Researcher: A tyrosine at the end of a helix stands out in this site on a TIGR03809 family protein from Pseudolabrys taiwanensis. The binder is a nanobody, numbered sequentially along its chain.

Target: MVTDPFMAAFSRFSIEASARQWHALAERRVAAYLDMYRSGRWRHYYASQEEFAARMLDVIKVAKAFQQISGGPAPVLPDIQDVFREAA

Starting nanobody: QVQLVQSGGGLVQAGGSLRLSCAASVRISSFDFMGWYRQAPGKQRELVADITSDGRTLYADSGKGRFTISRDNAKNTVYLQMNRLKPEDTAVYYCHAWRDLPFMIDAWGQGTQVTVSS

How do they meet?

Modeller: The structures are computed, and every verdict on binding is a prediction from a modelled interface, with nothing measured. That tyrosine, target Y45, meets binder F33 and D50. The nanobody's CDR2 loop lies against target H44, while CDR3 covers a helical surface around target R29. This starting nanobody is the working design.

Researcher: What does R99N+D106E do in the binder's CDR3?

Modeller: Computed binding goes down. R99 hydrogen-bonds to target R29 through its backbone, and D106 only grazes target R28 and R29. The variant has no reliable pose, and those contacts don't explain why.

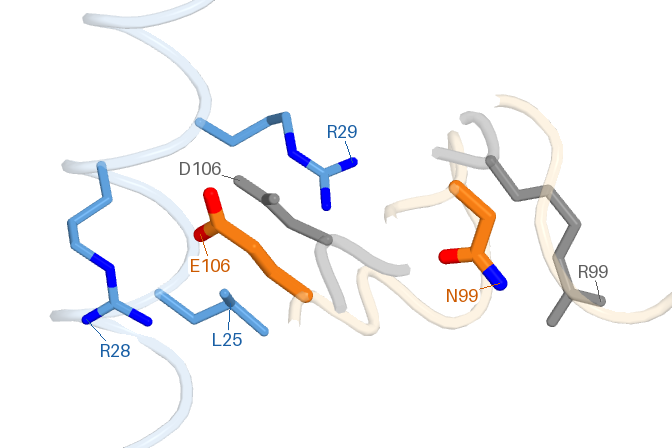
D106E and R99N near target L25, R28 and R29, with old side chains gray, new ones orange and target residues blue. These views use one predicted model apiece and draw its polar contacts as dashes; the description keeps to bonds found in a majority of the models.

Researcher: And F33R+D106Q?

Modeller: The predicted effect is strongly negative, with no dependable placement. In CDR1, a ring lying against target M36 and Y45 becomes a cation, while position 106 loses its negative charge. Both may suit an arginine-rich site poorly.

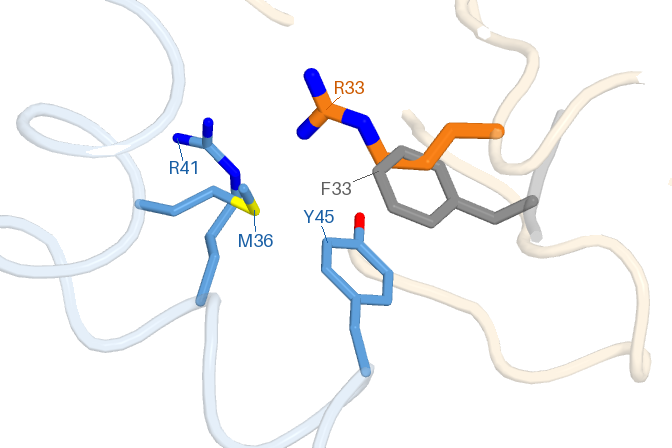
F33R near target M36, R41 and Y45.

Researcher: How about D50E+D100S?

Modeller: It is expected to hurt badly. Binder D50 hydrogen-bonds to target Y45, and D100 makes a salt bridge with target R29 and hydrogen bonds to Y33 and Y46. Glutamate may overreach, and serine cannot form a salt bridge, though the pose is too uncertain to check.

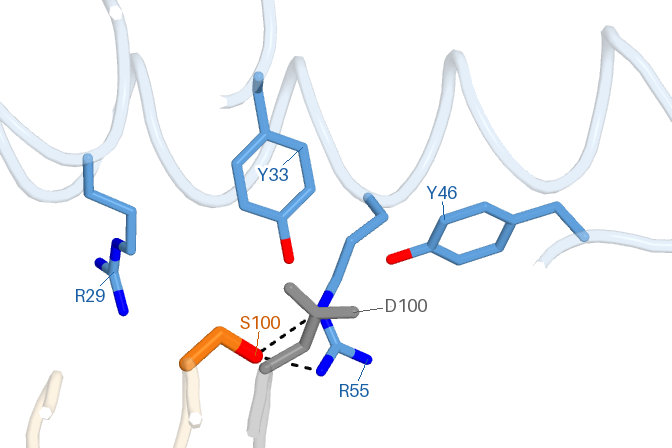
D100S near target R29, Y33, Y46 and R55.

Researcher: What happens with F33H+T57S?

Modeller: It is predicted to impair binding, and no clear pose emerges. Histidine offers target M36 and Y45 a smaller, more polar ring. Binder T57 merely brushes target H44, so position 33 is the likelier cause, though the two aren't separated.

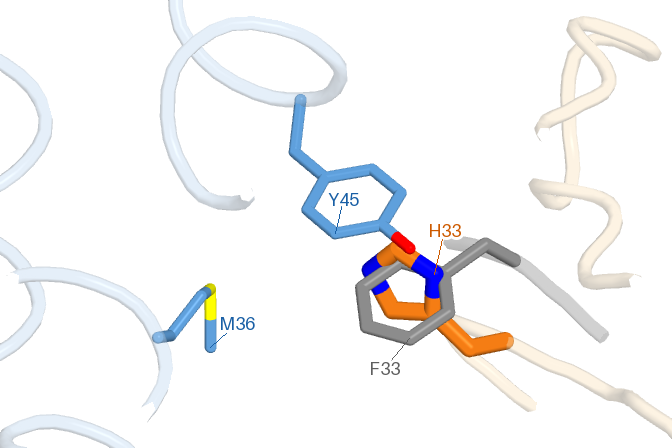
F33H beside target M36 and Y45.

Researcher: What about R56K+W98L?

Modeller: Computed binding falls sharply, leaving the pose unresolved. Binder R56 rests on target H44 and hydrogen-bonds to its backbone, while W98 spans target R29, A32, Y33 and M36. Lysine keeps the charge, but leucine probably cannot cover what tryptophan's double ring does.

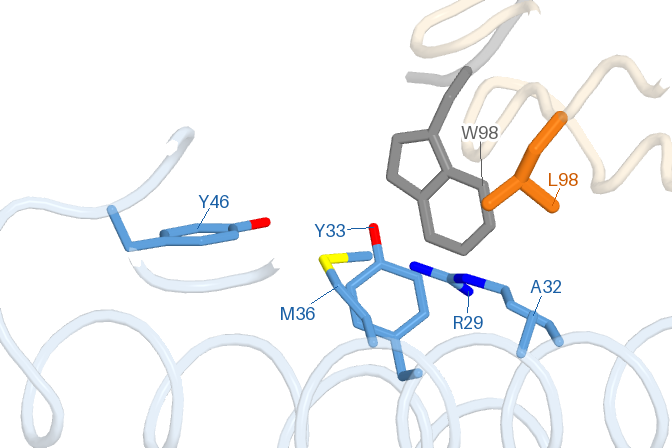
W98L among target R29, A32, Y33, M36 and Y46.

Researcher: And R56E+I105L?

Modeller: This is predicted to be very harmful, with no convincing pose. Glutamate reverses the charge at 56 and cannot donate arginine's hydrogen bond to the target H44 backbone. Binder I105 bonds to target R29 through its own backbone, which leucine could in principle preserve.

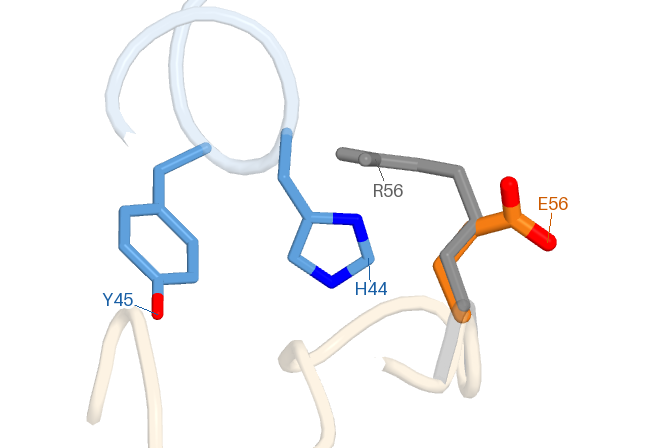
R56E near target H44 and Y45, with the variant laid onto the earlier design's pose.

Researcher: How does L58I+W98Y fare?

Modeller: The predicted effect is heavily negative, and the placement is uncertain. Isoleucine changes the branching of a side chain lying against target R41 and H44. Tyrosine keeps position 98 aromatic but is narrower than tryptophan, so either substitution could spoil the fit.

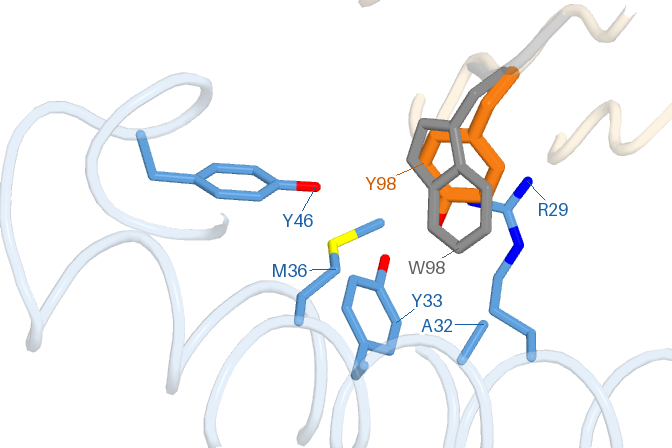
W98Y near target R29, A32, Y33, M36 and Y46, with the variant laid onto the earlier design's pose.

Researcher: What does R56K+L58F give?

Modeller: Computed binding goes up, and this becomes the working design. K56 gives up the target H44 contacts and leans on Y45. F58 keeps leucine's contacts with target R41 and H44 and also reaches Y45, plausibly because a flat ring suits these flat side chains. Elsewhere, binder D32 gains a salt bridge with target R55, D100 meets target V59, and M104 meets target W22.

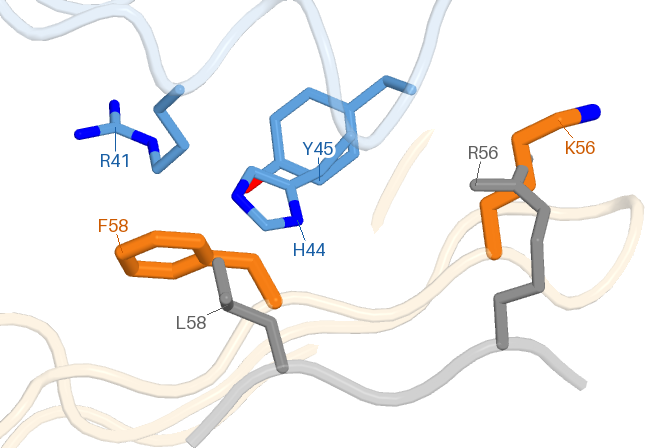
L58F and R56K beside target R41, H44 and Y45.

Researcher: From there, what about F33P+F58D+D106L?

Modeller: It is expected to hurt severely, and no trustworthy pose remains. Two rings contacting target Y45 disappear. So does the acid at 106, which in the working design touches target L25 and pairs with R28. Any of these losses could matter.

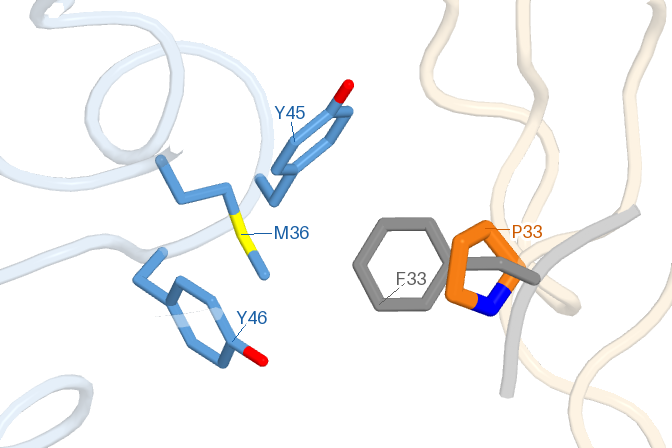
F33P near target M36, Y45 and Y46, with the variant laid onto the earlier design's pose.

Researcher: And D32Y+F58L?

Modeller: Computed binding drops steeply, without a settled pose. Tyrosine cannot keep binder D32's salt bridge to target R55, and position 58 returns to the leucine that fell short of target Y45 at the start.

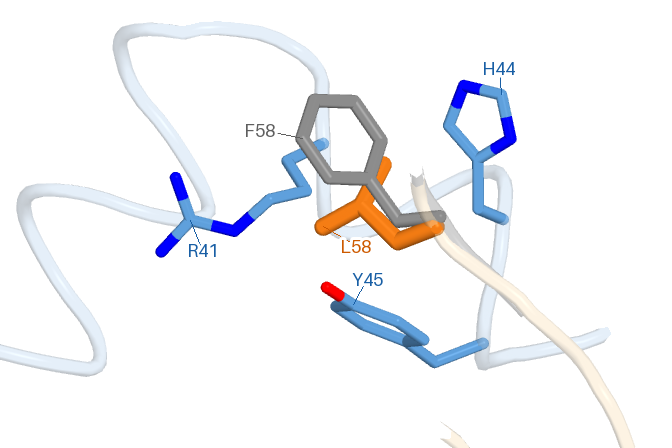
F58L near target R41, H44 and Y45, with the variant laid onto the earlier design's pose.

Researcher: What is the outcome of L101V+D106F?

Modeller: It is predicted to impair binding greatly, leaving the arrangement unclear. Valine shortens a side chain that hardly reaches target R55, D58 and V62 as it is. Phenylalanine might lie against target L25, but cannot replace the salt bridge with R28.

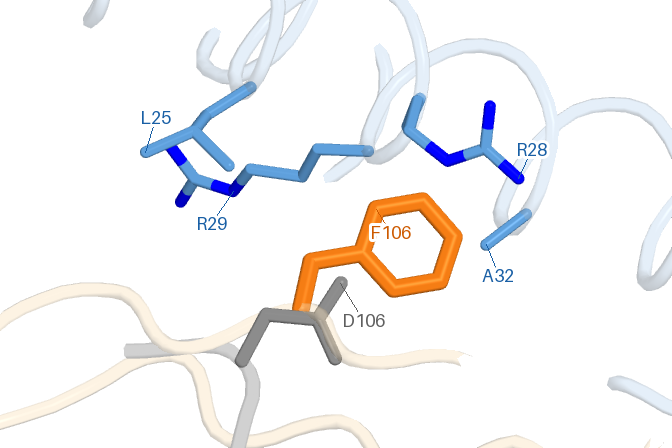
D106F near target L25, R28, R29 and A32.

Researcher: How about F33G+D106E?

Modeller: The predicted effect is positive, and both substitutions enter the working design. The longer E106 keeps target L25 and R28 and adds a salt bridge with R29. Binder L101 settles against target R55, though D100 loses R55 and V59. G33 gives up target M36 and Y45, so that ring is dispensable here. Glutamate's reach may explain the gain, but D106E also appears in the unfavorable pairing with R99N, so context matters.

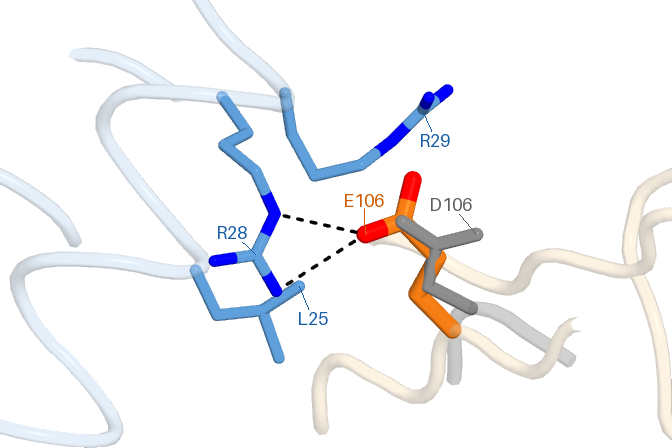
D106E beside target L25, R28 and R29.

Researcher: What about L101Q+M104W+I105Y?

Modeller: It is predicted to be harmless but no improvement, so the working design stays. The pose shifts. Q101 leaves target R55 and D58 and just brushes R29. W104 keeps target L25 and R29 and adds A32, but loses W22, A26, V59 and V62. Position 105 has no lasting contact either way. New contacts, including hydrogen bonds from binder Y37 to target D35 and R41, may offset losing the D32 salt bridge and the hold of K56 and F58 on target Y45.

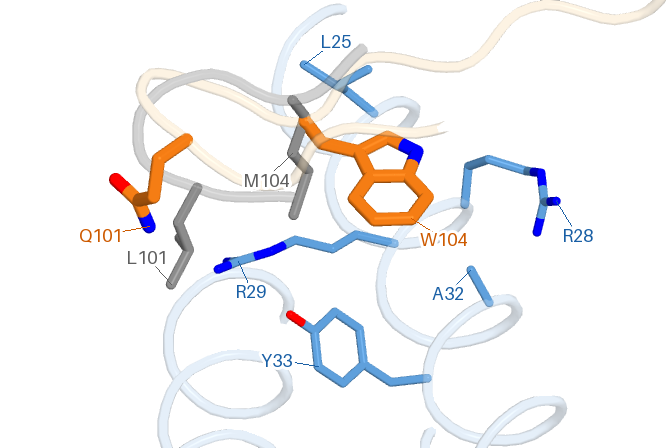
M104W and L101Q near target L25, R28, R29, A32 and Y33, with the old binder laid onto the new pose.

Researcher: And D32G+E106K?

Modeller: Computed binding plunges, and the nanobody cannot be placed reliably. Glycine removes the acid paired with target R55, while lysine puts a positive charge by target R28 and R29, probably turning attraction into repulsion.

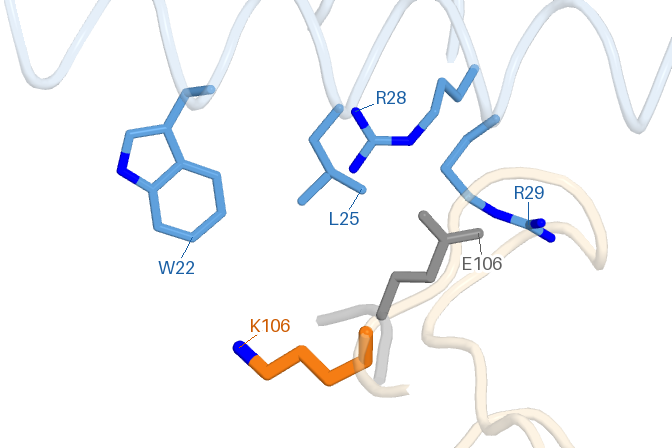
E106K near target W22, L25, R28 and R29, with the variant laid onto the earlier design's pose.

Researcher: What does D100E+L101F do?

Modeller: It is expected to help, and both substitutions carry forward. E100 retains the salt bridge with target R29 and the hydrogen bond to Y33, and extends to R55 and V59. F101 keeps target R55 and D58 and adds V59 and V62. The larger side chains seem to fill this partly hydrophobic patch better, though neither can take sole credit.

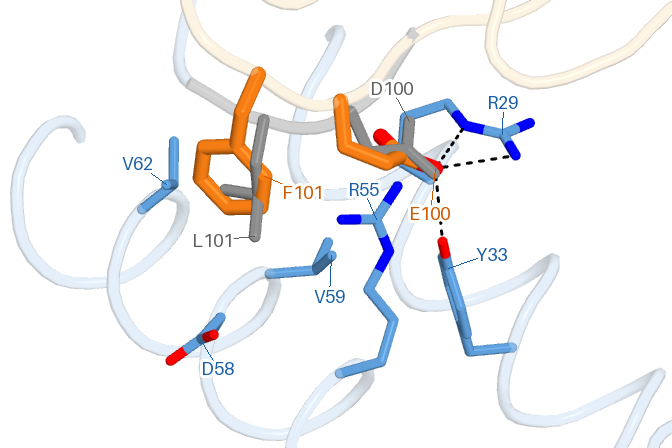
D100E and L101F among target R29, Y33, R55, D58, V59 and V62.

Researcher: How does F31L+G33F+R99G fare?

Modeller: It is predicted to improve binding and becomes the working design. The restored F33 again meets target M36 and Y45. Binder F31 and R99 have no persistent contacts beforehand; L31 gains none, and G99 only skims target R29. W98 gains target L25, R28 and A32, while E100 loses its links to target R29 and Y33. Glycine may let CDR3 resettle, trading polar bonds for packing.

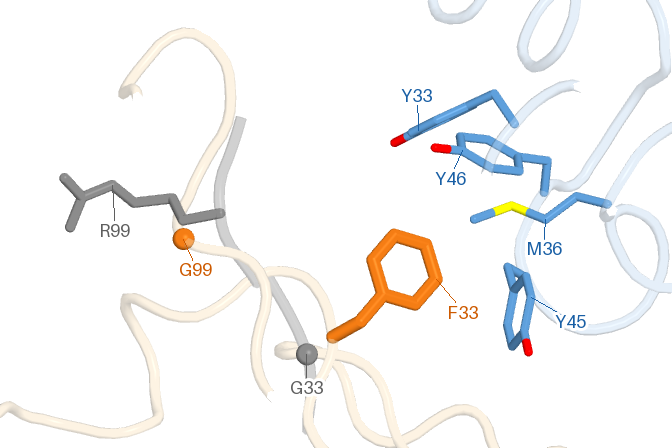
G33F and R99G near target Y33, M36, Y45 and Y46.

Researcher: What about F33I+D50I?

Modeller: The predicted effect is strongly negative, with no credible pose. Isoleucine replaces the ring against target M36 and Y45, and its side chain cannot supply D50's hydrogen bond to Y45. Since glycine is tolerated at 33, the lost bond or an awkward branched shape may matter more than the missing ring.

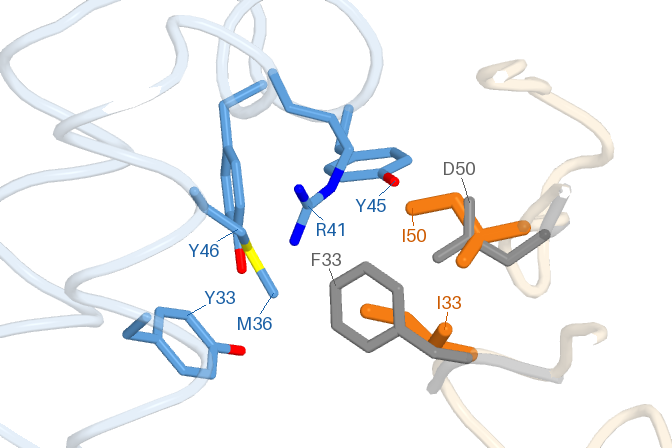
F33I and D50I near target Y33, M36, R41, Y45 and Y46, with the variant laid onto the earlier design's pose.

Researcher: And F101N+F103L?

Modeller: Computed binding goes down, so neither is kept. F101 touches target R29, R55, D58, V59 and V62, whereas the small, polar N101 holds none of them. L103 meets target W22 but loses F103's backbone hydrogen bond to R29. Binder G99 and M104 pick up target R29, and E100 pairs with target R55, apparently too little to make up for the lost packing.

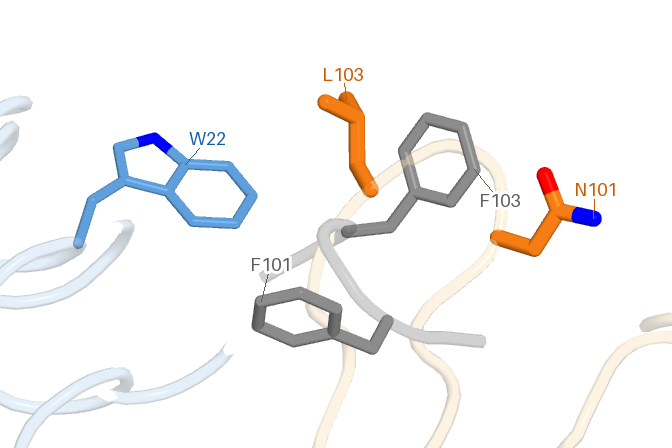
F101N and F103L with target W22, with the old binder laid onto the new pose.

Researcher: Which design comes out best overall?

Modeller: The one carrying F31L+R56K+L58F+R99G+D100E+L101F+D106E, with F33 back as it began. Its predicted binding is far better than the starting nanobody's, and its modelled interface is confident.

Final nanobody: QVQLVQSGGGLVQAGGSLRLSCAASVRISSLDFMGWYRQAPGKQRELVADITSDGKTFYADSGKGRFTISRDNAKNTVYLQMNRLKPEDTAVYYCHAWGEFPFMIEAWGQGTQVTVSS

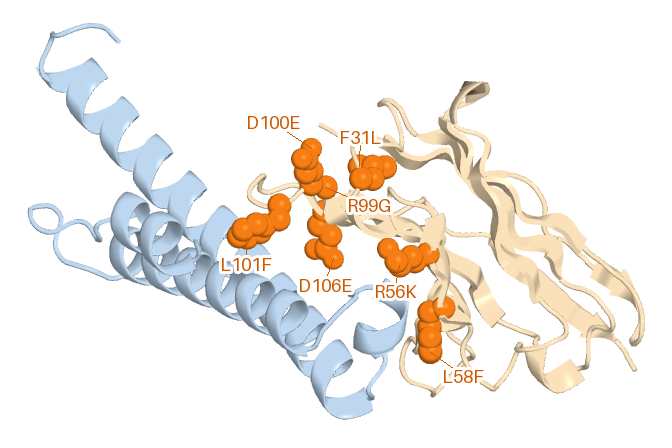
The whole final complex, with the target pale blue, the binder pale orange and side chains that differ from the start as orange spheres.

Researcher: What does this target want from a binder?

Modeller: The predictions favor broad hydrophobic contacts flanked by acids. Around target Y45, they favor rings at binder 33 and 58, with K56 alongside and D50 supplying a hydrogen bond. In CDR3, they favor W98 across target L25, R28, R29 and A32, and F101 against target V59 and V62. Binder M104 covers target W22, L25, A26 and F66, while the F103 backbone bonds to target R29. Acids at binder 32 and 106 pair with target R55 and R28, respectively.

They disfavor variants that remove or reverse those charges, replace D50, shrink W98, or put arginine, histidine, proline or isoleucine at binder 33. Every substitution arrives with at least one other, so these preferences are inferences from combinations.